Client: A leucine on one of the target's strands sits amid a cluster of greasy binder side chains. The target is a 4Fe-4S Mo/W bis-MGD-type domain-containing protein from Bacillota, possibly just one domain of it.

Target sequence: MQSRELTCIVCPMGCRVRVDFEGDGLAVSGNQCARGEKYCRQEVTRPVRVVTSLAAVSGARLPLCPVKTSVAVPKDRVEDVLREIRALRVAAPIQIGDVLIEDVAGTGADVVATANR

Starting 72-residue minibinder: RIYRVRLGDTEFEIDDKDFVEESPESDMFIYRVTDSNGTEYFAAVYLTDDGELAVLVLDPDDDGSIEIGEIL

Backbone model:
């Protein structure tokens, strides 16, 4: 039996999770929630990441707005997503949840605002 | 908390007194900081999805460009 240990990063707790390879399947243990199990299973096959960044904003008291991807994107696409976000320029007003980029970098994820402006 | 950050040839410190806003949806903290020349920057501190501490800086000289700061 082969195994890997990972740190779950779906929340600030940073749980240590063990993945055991059993035949064609995987067994996940040490997770404190179902989301941690899913994260670790995917990490050993095709890792995904929620991307967090800032968008440049015009017309607001603060010239920047925190953003994130609506769903996790493949880890090997994170740089493409960040590149599009760094080029993003948005005018106020902005509400939390507004979609600022649809289908960012062709990943199927959207970039959404996480603060009002 | 105190972070020392390098942005190109500029360094500045981020302290709790510089705090402006928290975005709980992304666990991002935004600060307004001033370098030794009196230039104001906005800096956002957060944990990446890989669990690493990161800083993004709005560079006033770059037409609102967002740059990556180096935590020292």
């Amino acid at each position: 039996m082969q195994s890997r240990e990972l740190t779950c990063i779906v929340c600030p707790m940073g749980c240590r999770v063990r993945v055991d390879f059993e035949g064609d399947g995987l067994a996940v243990s040490g997770n404190q929630c179902a989301r941690g199990e899913k994260y670790c299973r995917q990490e050993v096959t095709r890792p995904v990441r929620v991307v967090t960044s800032l968008a440049a904003v015009s017309g607001a008291r603060l010239p920047l707005c925190p953003v994130k991807t609506s769903v996790a994107v493949p880890k090997d696409r994170v740089e493409d997503v960040l590149r599009e976000i760094r080029a993003l320029r948005v005018a106020a007003p902005i509400q939390i949840g507004d979609v600022l980029i649809e289908d960012v970098a062709g990943t199927g994820a959207d970039v959404v605002a996480t603060a009002n402006r | 908390r105190i972070y020392r950050v390098r942005l190109g040839d500029t360094e500045f410190e981020i302290d709790d007194k510089d705090f402006v806003e928290e975005s709980p949806e992304s666990d991002m903290f935004i600060y307004r900081v001033t370098d030794s020349n009196g230039t104001e920057y906005f800096a956002a501190v957060y944990l990446t999805d890989d669990g690493e501490l990161a800083v993004l800086v709005l560079d006033p000289d770059d037409d609102g460009s967002i740059e990556i700061g180096e935590i020292l």

Consultant: That is the target's Leu54. Every structure here, and every gain, loss or tie, is a computed estimate rather than a measurement. Each candidate is compared with the parent sequence, the best design so far. Swapped residues are always the binder's, and the partners they touch are the target's.

Client: Take Phe42Tyr + Leu58Met + Asp63Glu. Strand residues Phe42 and Leu58 both touch target Pro63, Phe42 also covers Leu62 and Leu64, and loop residue Asp63 grazes Arg89. Is this candidate worse at binding than the parent sequence?

Consultant: No, it is predicted to be better, and becomes the parent sequence. Tyr42 keeps the ring's contacts, Met58 adds target Ala56 and Leu64, and Glu63 makes a backbone hydrogen bond with Arg89. Fuller hydrophobic coverage may outweigh losses elsewhere, including binder Glu25's salt bridge, but no swap is isolated.

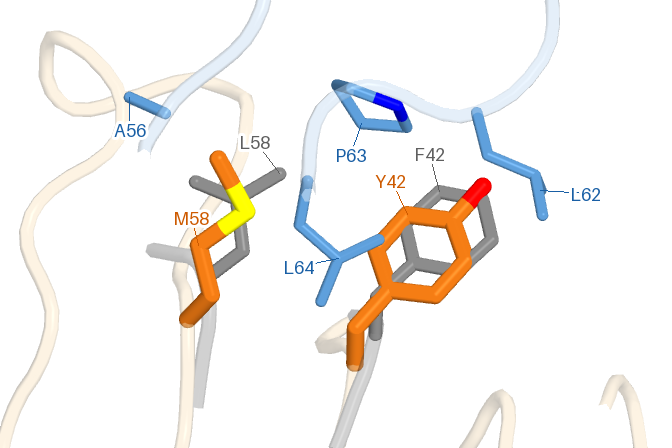
Phe42Tyr and Leu58Met by target Ala56, Leu62, Pro63 and Leu64, with old side chains gray, new ones orange and target residues blue. These views use one predicted model apiece and draw its polar contacts as dashes; some don't hold up in repeat predictions, and the text doesn't count them.

Client: On one strand, Leu56 rests against target Ser53 and Leu54, and Met58 against Ala56, Pro63 and Leu64. Is the binder weaker after Leu56Phe + Met58Phe?

Consultant: Yes, the model has it binding worse. The rings keep those partners and Phe56 adds Thr52, but binder Asp49 and Asp50 lose some packing. The extra bulk may shift the fit.

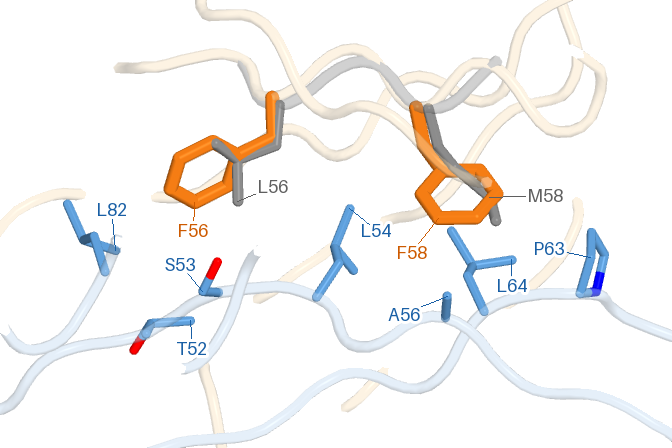
Leu56Phe and Met58Phe near target Thr52, Leu54, Pro63 and Leu64.

Client: What is your verdict on Asp49His + Met58Ile? Loop residue Asp49 touches target Arg49 and Val50 and hydrogen-bonds to Val50's backbone, while Met58 spans Ala56, Pro63 and Leu64.

Consultant: Unfavourable; predicted binding goes down. His49 loses the hydrogen bond, and Ile58 reaches only Leu64. Both the carboxylate and methionine's long, flexible chain may be missed.

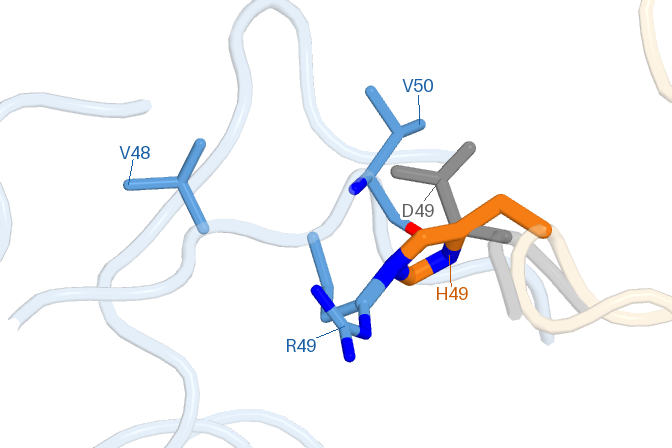
Asp49His beside target Val48, Arg49 and Val50.

Client: Strand residues Glu21 and Tyr46 meet target Arg117 and Thr52 respectively, the first through a salt bridge. Is Glu21Phe + Tyr46Thr worse than the parent sequence?

Consultant: Yes, it is predicted to be far worse. No reliable binding arrangement emerges, so I can only infer that removing a charge pair and a large packing surface costs too much.

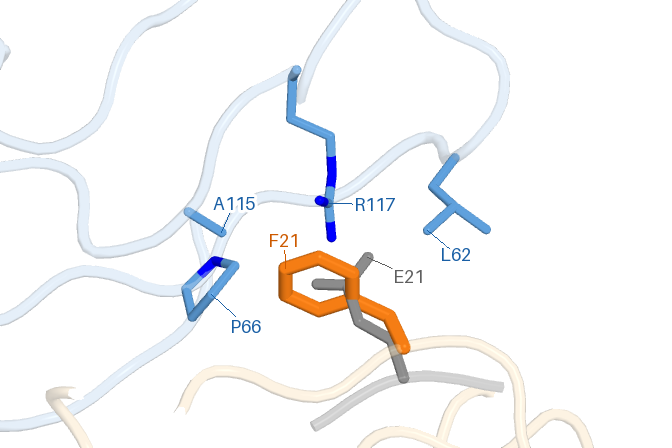
Glu21Phe with target Leu62, Pro66, Ala115 and Arg117.

Client: Loop residue Glu25 has a backbone hydrogen bond with target Lys68 and touches Ile96 and Thr114. Ser26 hydrogen-bonds to Thr114, and Tyr46 lies on Thr52. Does binding weaken after Glu25Lys + Ser26Lys + Tyr46Gln?

Consultant: Yes, sharply, in the prediction. Lys25 puts a positive charge near target Lys68, Lys26 finds no stable partner, and Gln46 only brushes Thr52. Binder Ser23 also loses its hold on Pro66 and Thr114. Repulsion plausibly helps dislodge this loop.

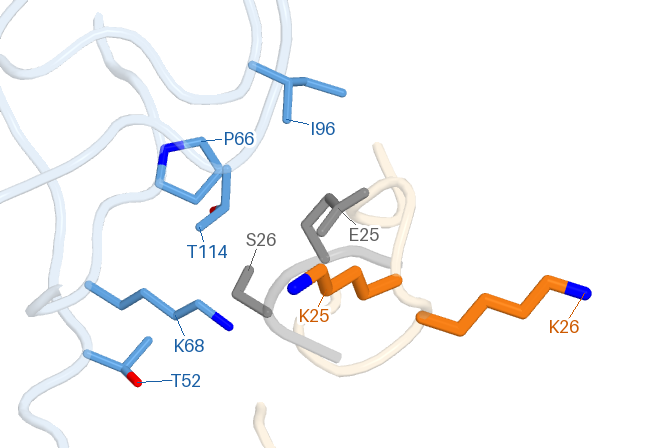
Glu25Lys and Ser26Lys near target Lys68, Ile96 and Thr114.

Client: How do you judge Glu21Gly + Tyr42Ala + Asp50Ser? Glu21 pairs with target Arg117, loop residue Asp50 pairs with Arg49, and Tyr42 covers Leu62, Pro63 and Leu64.

Consultant: Very unfavourable; computed binding falls steeply, and the binder's placement is uncertain. Stripping away both acids and the ring probably leaves too little to anchor it, though their shares are unknown.

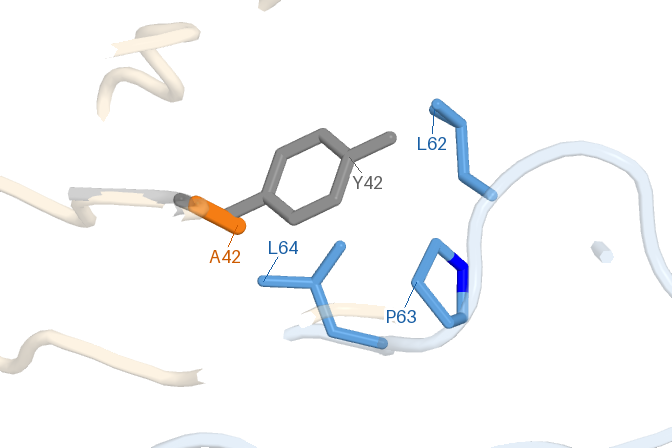
Tyr42Ala, overlaid on the earlier design's pose, by target Leu62, Pro63 and Leu64.

Client: Tyr42 and Met58 share target Pro63 and Leu64, with Tyr42 also on Leu62 and Met58 on Ala56. Is Tyr42Val + Met58Phe the poorer binder?

Consultant: Yes, it is modelled as much poorer. Val42 no longer reaches Leu62, Phe58 keeps only Pro63, and the binder's hold on Thr114 loosens. Moving the ring from one strand to another apparently fails to preserve the fit.

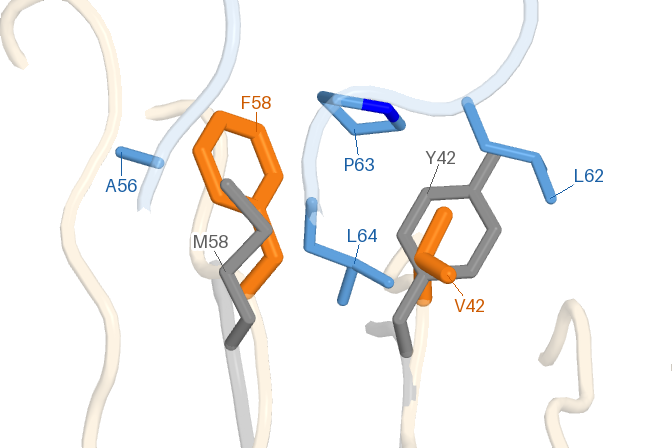
Tyr42Val and Met58Phe against target Ala56, Leu62, Pro63 and Leu64.

Client: Strand residue Met28 bridges target Leu54 and Pro66, and Tyr42 lies along Leu62 to Leu64. Does it bind worse after Met28His + Tyr42Ile?

Consultant: Yes, far worse by prediction, with no trustworthy pose to inspect. Histidine is probably too polar for that greasy spot, and isoleucine lacks the ring's breadth. Either could be responsible.

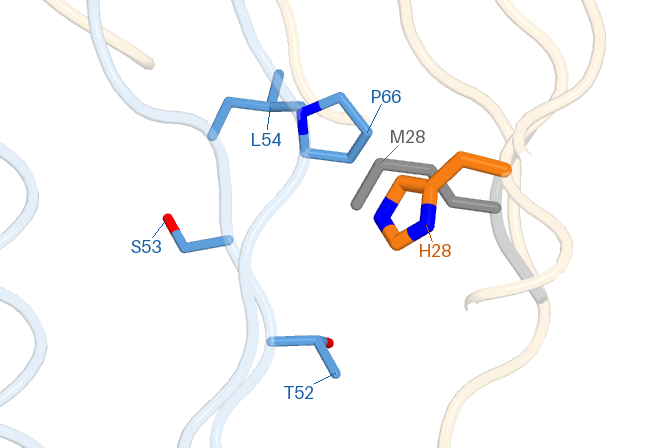
Met28His with target Thr52, Ser53, Leu54 and Pro66.

Client: Asp49 hydrogen-bonds to the backbone of target Val50, and strand residue Ile66 leans on Leu54. What verdict does Asp49Glu + Ile66Leu get?

Consultant: Unfavourable; expected binding drops. Leu66 still touches Leu54 and Glu49 still packs against Arg49 and Val50, but the hydrogen bond disappears, as does binder Met58's contact with Pro63. Glutamate keeps the charge, so length may matter here.

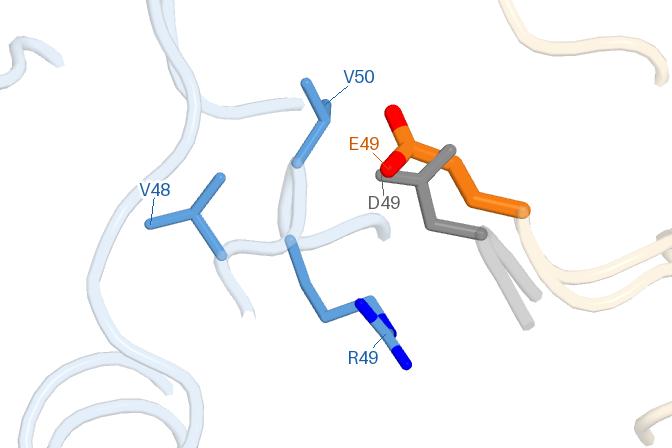
Asp49Glu beside target Val48, Arg49 and Val50.

Client: Ser26 hydrogen-bonds to target Thr114, and Asp50 forms a salt bridge with Arg49. Is Ser26Met + Asp50Asn worse than the parent sequence?

Consultant: Yes, it is computed to be worse. Met26 packs against Thr52, Lys68 and Thr114, but Asn50 has no lasting contact, and binder Asp49 loses its packing too. Neutralising Asp50 may release that loop.

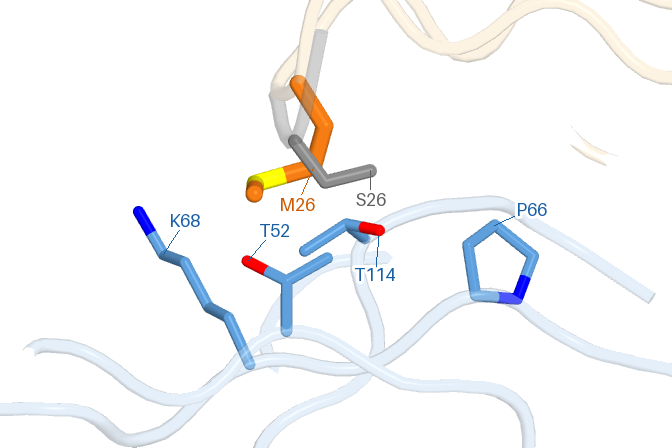
Ser26Met among target Thr52, Pro66, Lys68 and Thr114.

Client: Tyr46 rests on target Thr52, while strand residue Ile68 has no regular partner. Is the binder weaker after Tyr46Phe + Ile68Glu?

Consultant: No, it is predicted to bind better, and this becomes the parent sequence. Phe46 stays on Thr52, suggesting the hydroxyl is dispensable, and Glu68 makes no steady contact either. The contacts don't explain the gain.

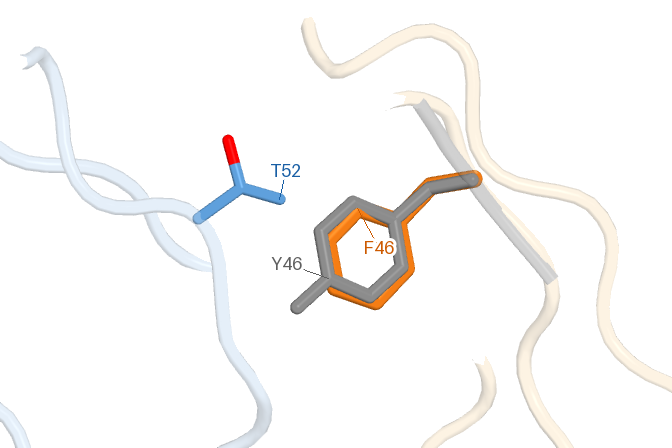
Tyr46Phe next to target Thr52.

Client: What do you make of Leu56Gln + Asp61Ser? Leu56 lies against target Ser53 and Leu54, and loop residue Asp61 has no consistent contact.

Consultant: Unfavourable; modelled binding declines. Gln56 hydrogen-bonds to Ser53 and the backbone of Leu54, while Ser61 stays unengaged. The new bonds may not repay the cost of burying an amide and losing hydrophobic packing on Leu54.

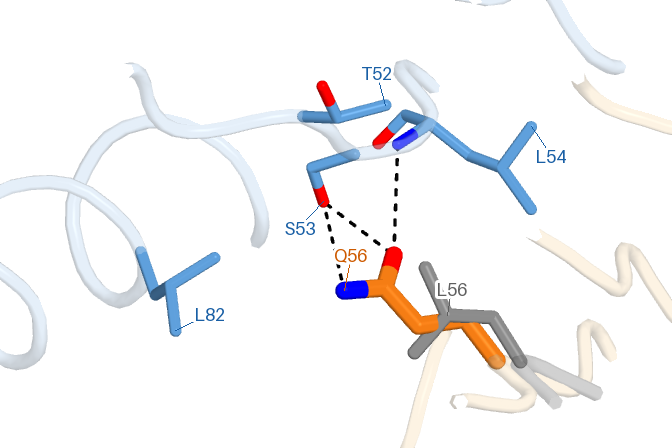
Leu56Gln near target Thr52, Ser53, Leu54 and Leu82.

Client: Strand residue Ser23 touches target Pro66 and hydrogen-bonds to Thr114's backbone, and Met58 spans Ala56, Pro63 and Leu64. Is Ser23Leu + Met58Val worse at binding?

Consultant: Yes, the prediction is far worse. Leu23 keeps Pro66 but loses the hydrogen bond, and Val58, like isoleucine earlier, reaches only Leu64. A polar anchor and a long side chain go together, and both probably count.

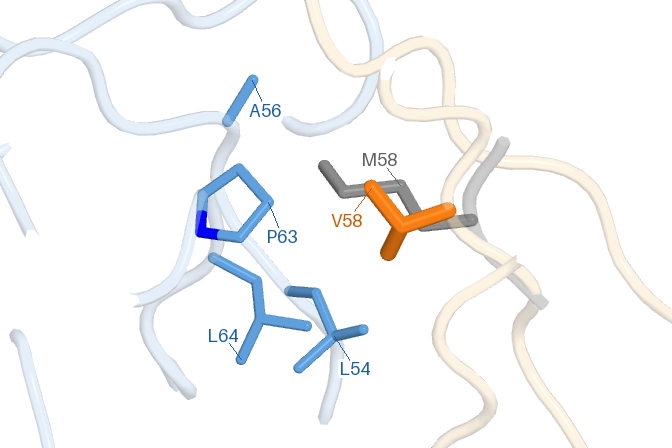
Met58Val by target Leu54, Ala56, Pro63 and Leu64.

Client: Asp49 sits against target Arg49 and Val50, and Leu56 against Ser53 and Leu54. Does binding suffer after Asp49Asn + Leu56Lys?

Consultant: Yes, heavily, in the model. Asn49 keeps the hydrogen bond to Val50's backbone but offers Arg49 no opposite charge. Lys56 touches only Ser53, and a charged group is probably a poor substitute for leucine beside Leu54.

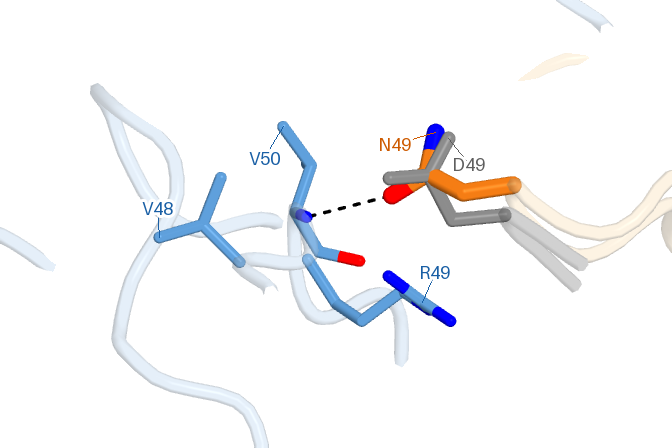
Asp49Asn beside target Val48, Arg49 and Val50.

Client: Your verdict on Ser26Asn + Met28Asn? Ser26 hydrogen-bonds to target Thr114, and Met28 packs against Leu54 and Pro66.

Consultant: Strongly unfavourable; predicted binding falls a long way. Asn26 merely skims Thr52, Val67 and Thr114, and Asn28 skims Thr52 and Pro66. Binder Ser23 and Ile30 also leave Pro66. Short amides seem unable to fill this largely nonpolar stretch.

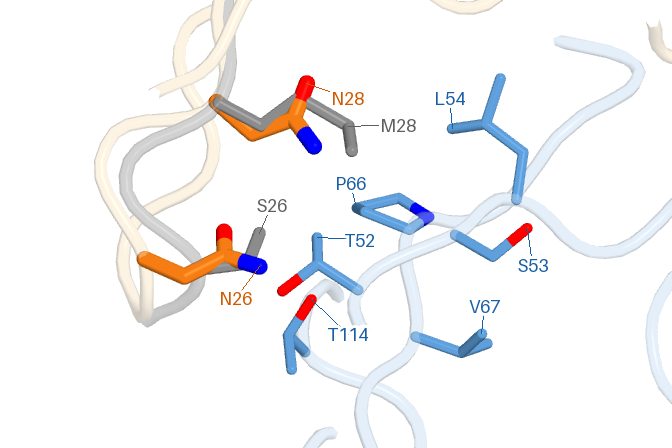
Ser26Asn and Met28Asn near target Thr52, Leu54, Pro66 and Thr114.

Client: Leu56 contacts target Ser53 and Leu54, and loop residue Pro60 grazes Pro63. Is Leu56Phe + Pro60Leu worse than the parent sequence?

Consultant: Yes, it is expected to be worse. Phe56 keeps the same partners, Leu60 has no stable one, and binder Ser26 lets go of Thr114. The ring may be too bulky again, or the loop may miss proline's rigidity.

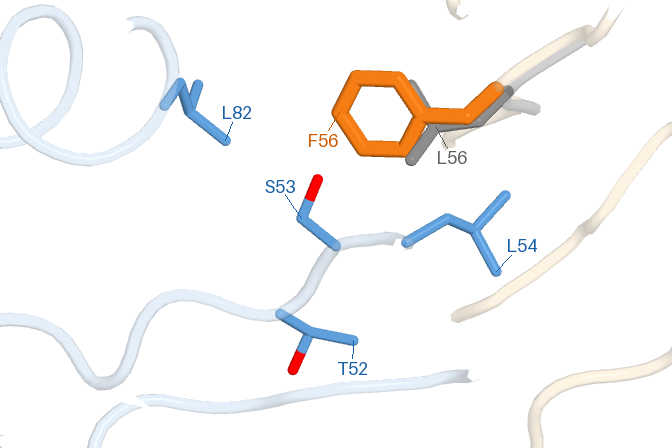
Leu56Phe near target Thr52, Ser53, Leu54 and Leu82.

Client: Ser23 touches target Pro66 and hydrogen-bonds to Thr114's backbone, while Ser26 bonds to Thr114 itself. Is the binder weaker after Ser23Asp + Ser26Val?

Consultant: No, it is predicted to bind better, and both swaps are kept. Asp23 packs against Pro66 and Thr114 and hydrogen-bonds to Thr114. Val26 nestles against Thr52, Lys68 and Thr114, and binder Glu25 regains its salt bridge with Lys68. Aspartate may take over the polar role while valine adds packing. Methionine reached the same partners in a losing candidate, so those contacts alone guarantee nothing.

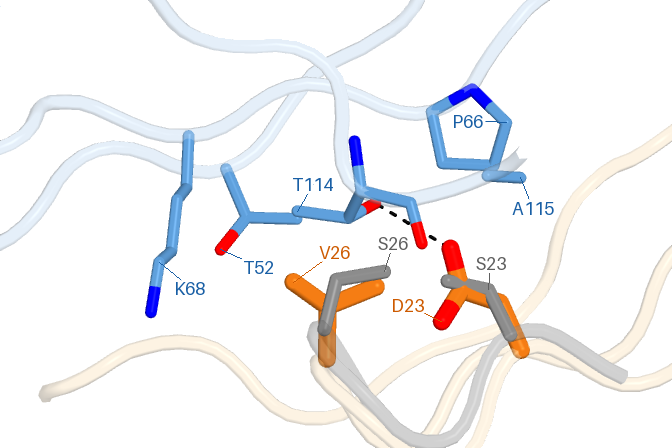
Ser23Asp and Ser26Val among target Thr52, Pro66, Lys68 and Thr114.

Client: Which design is best overall?

Consultant: That one, carrying Ser23Asp + Ser26Val + Phe42Tyr + Tyr46Phe + Leu58Met + Asp63Glu + Ile68Glu. It is predicted to bind far better than the start, with a confidently modelled interface.

Final sequence: RIYRVRLGDTEFEIDDKDFVEEDPEVDMFIYRVTDSNGTEYYAAVFLTDDGELAVLVMDPDDEGSIEEGEIL

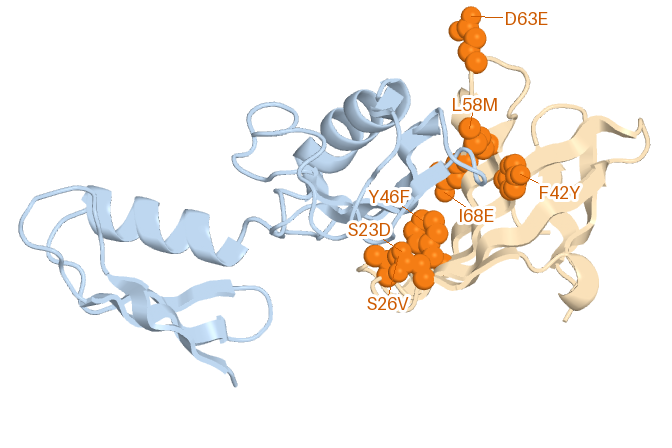
The whole final complex, with the target pale blue, the binder pale orange and side chains that differ from the start as orange spheres.

Client: So what does this target want from a binder?

Consultant: The predictions favor a fitted hydrophobic centre with acids around it, though every swap came with others, so individual roles are inferred. Binder Met28, Ala44, Leu56 and Ile66 surround target Leu54. An aromatic ring at binder position 42 and a flexible methionine at 58 cover the target's Leu62 to Leu64 loop, while binder Phe46 and Val26 rest on target Thr52.

At the edges, they favor binder Glu21, Glu25 and Asp50 facing target Arg117, Lys68 and Arg49 respectively. Short hydrogen-bonding side chains suit binder positions 23 and 49, where aspartates engage target Thr114 and the backbone of Val50.

On the binder, they argue against polar residues at 28 or 56, phenylalanine at 56 or 58, valine or isoleucine at 42 or 58, losing the ring at 46, removing the edge acids, and placing lysines near the target's Lys68.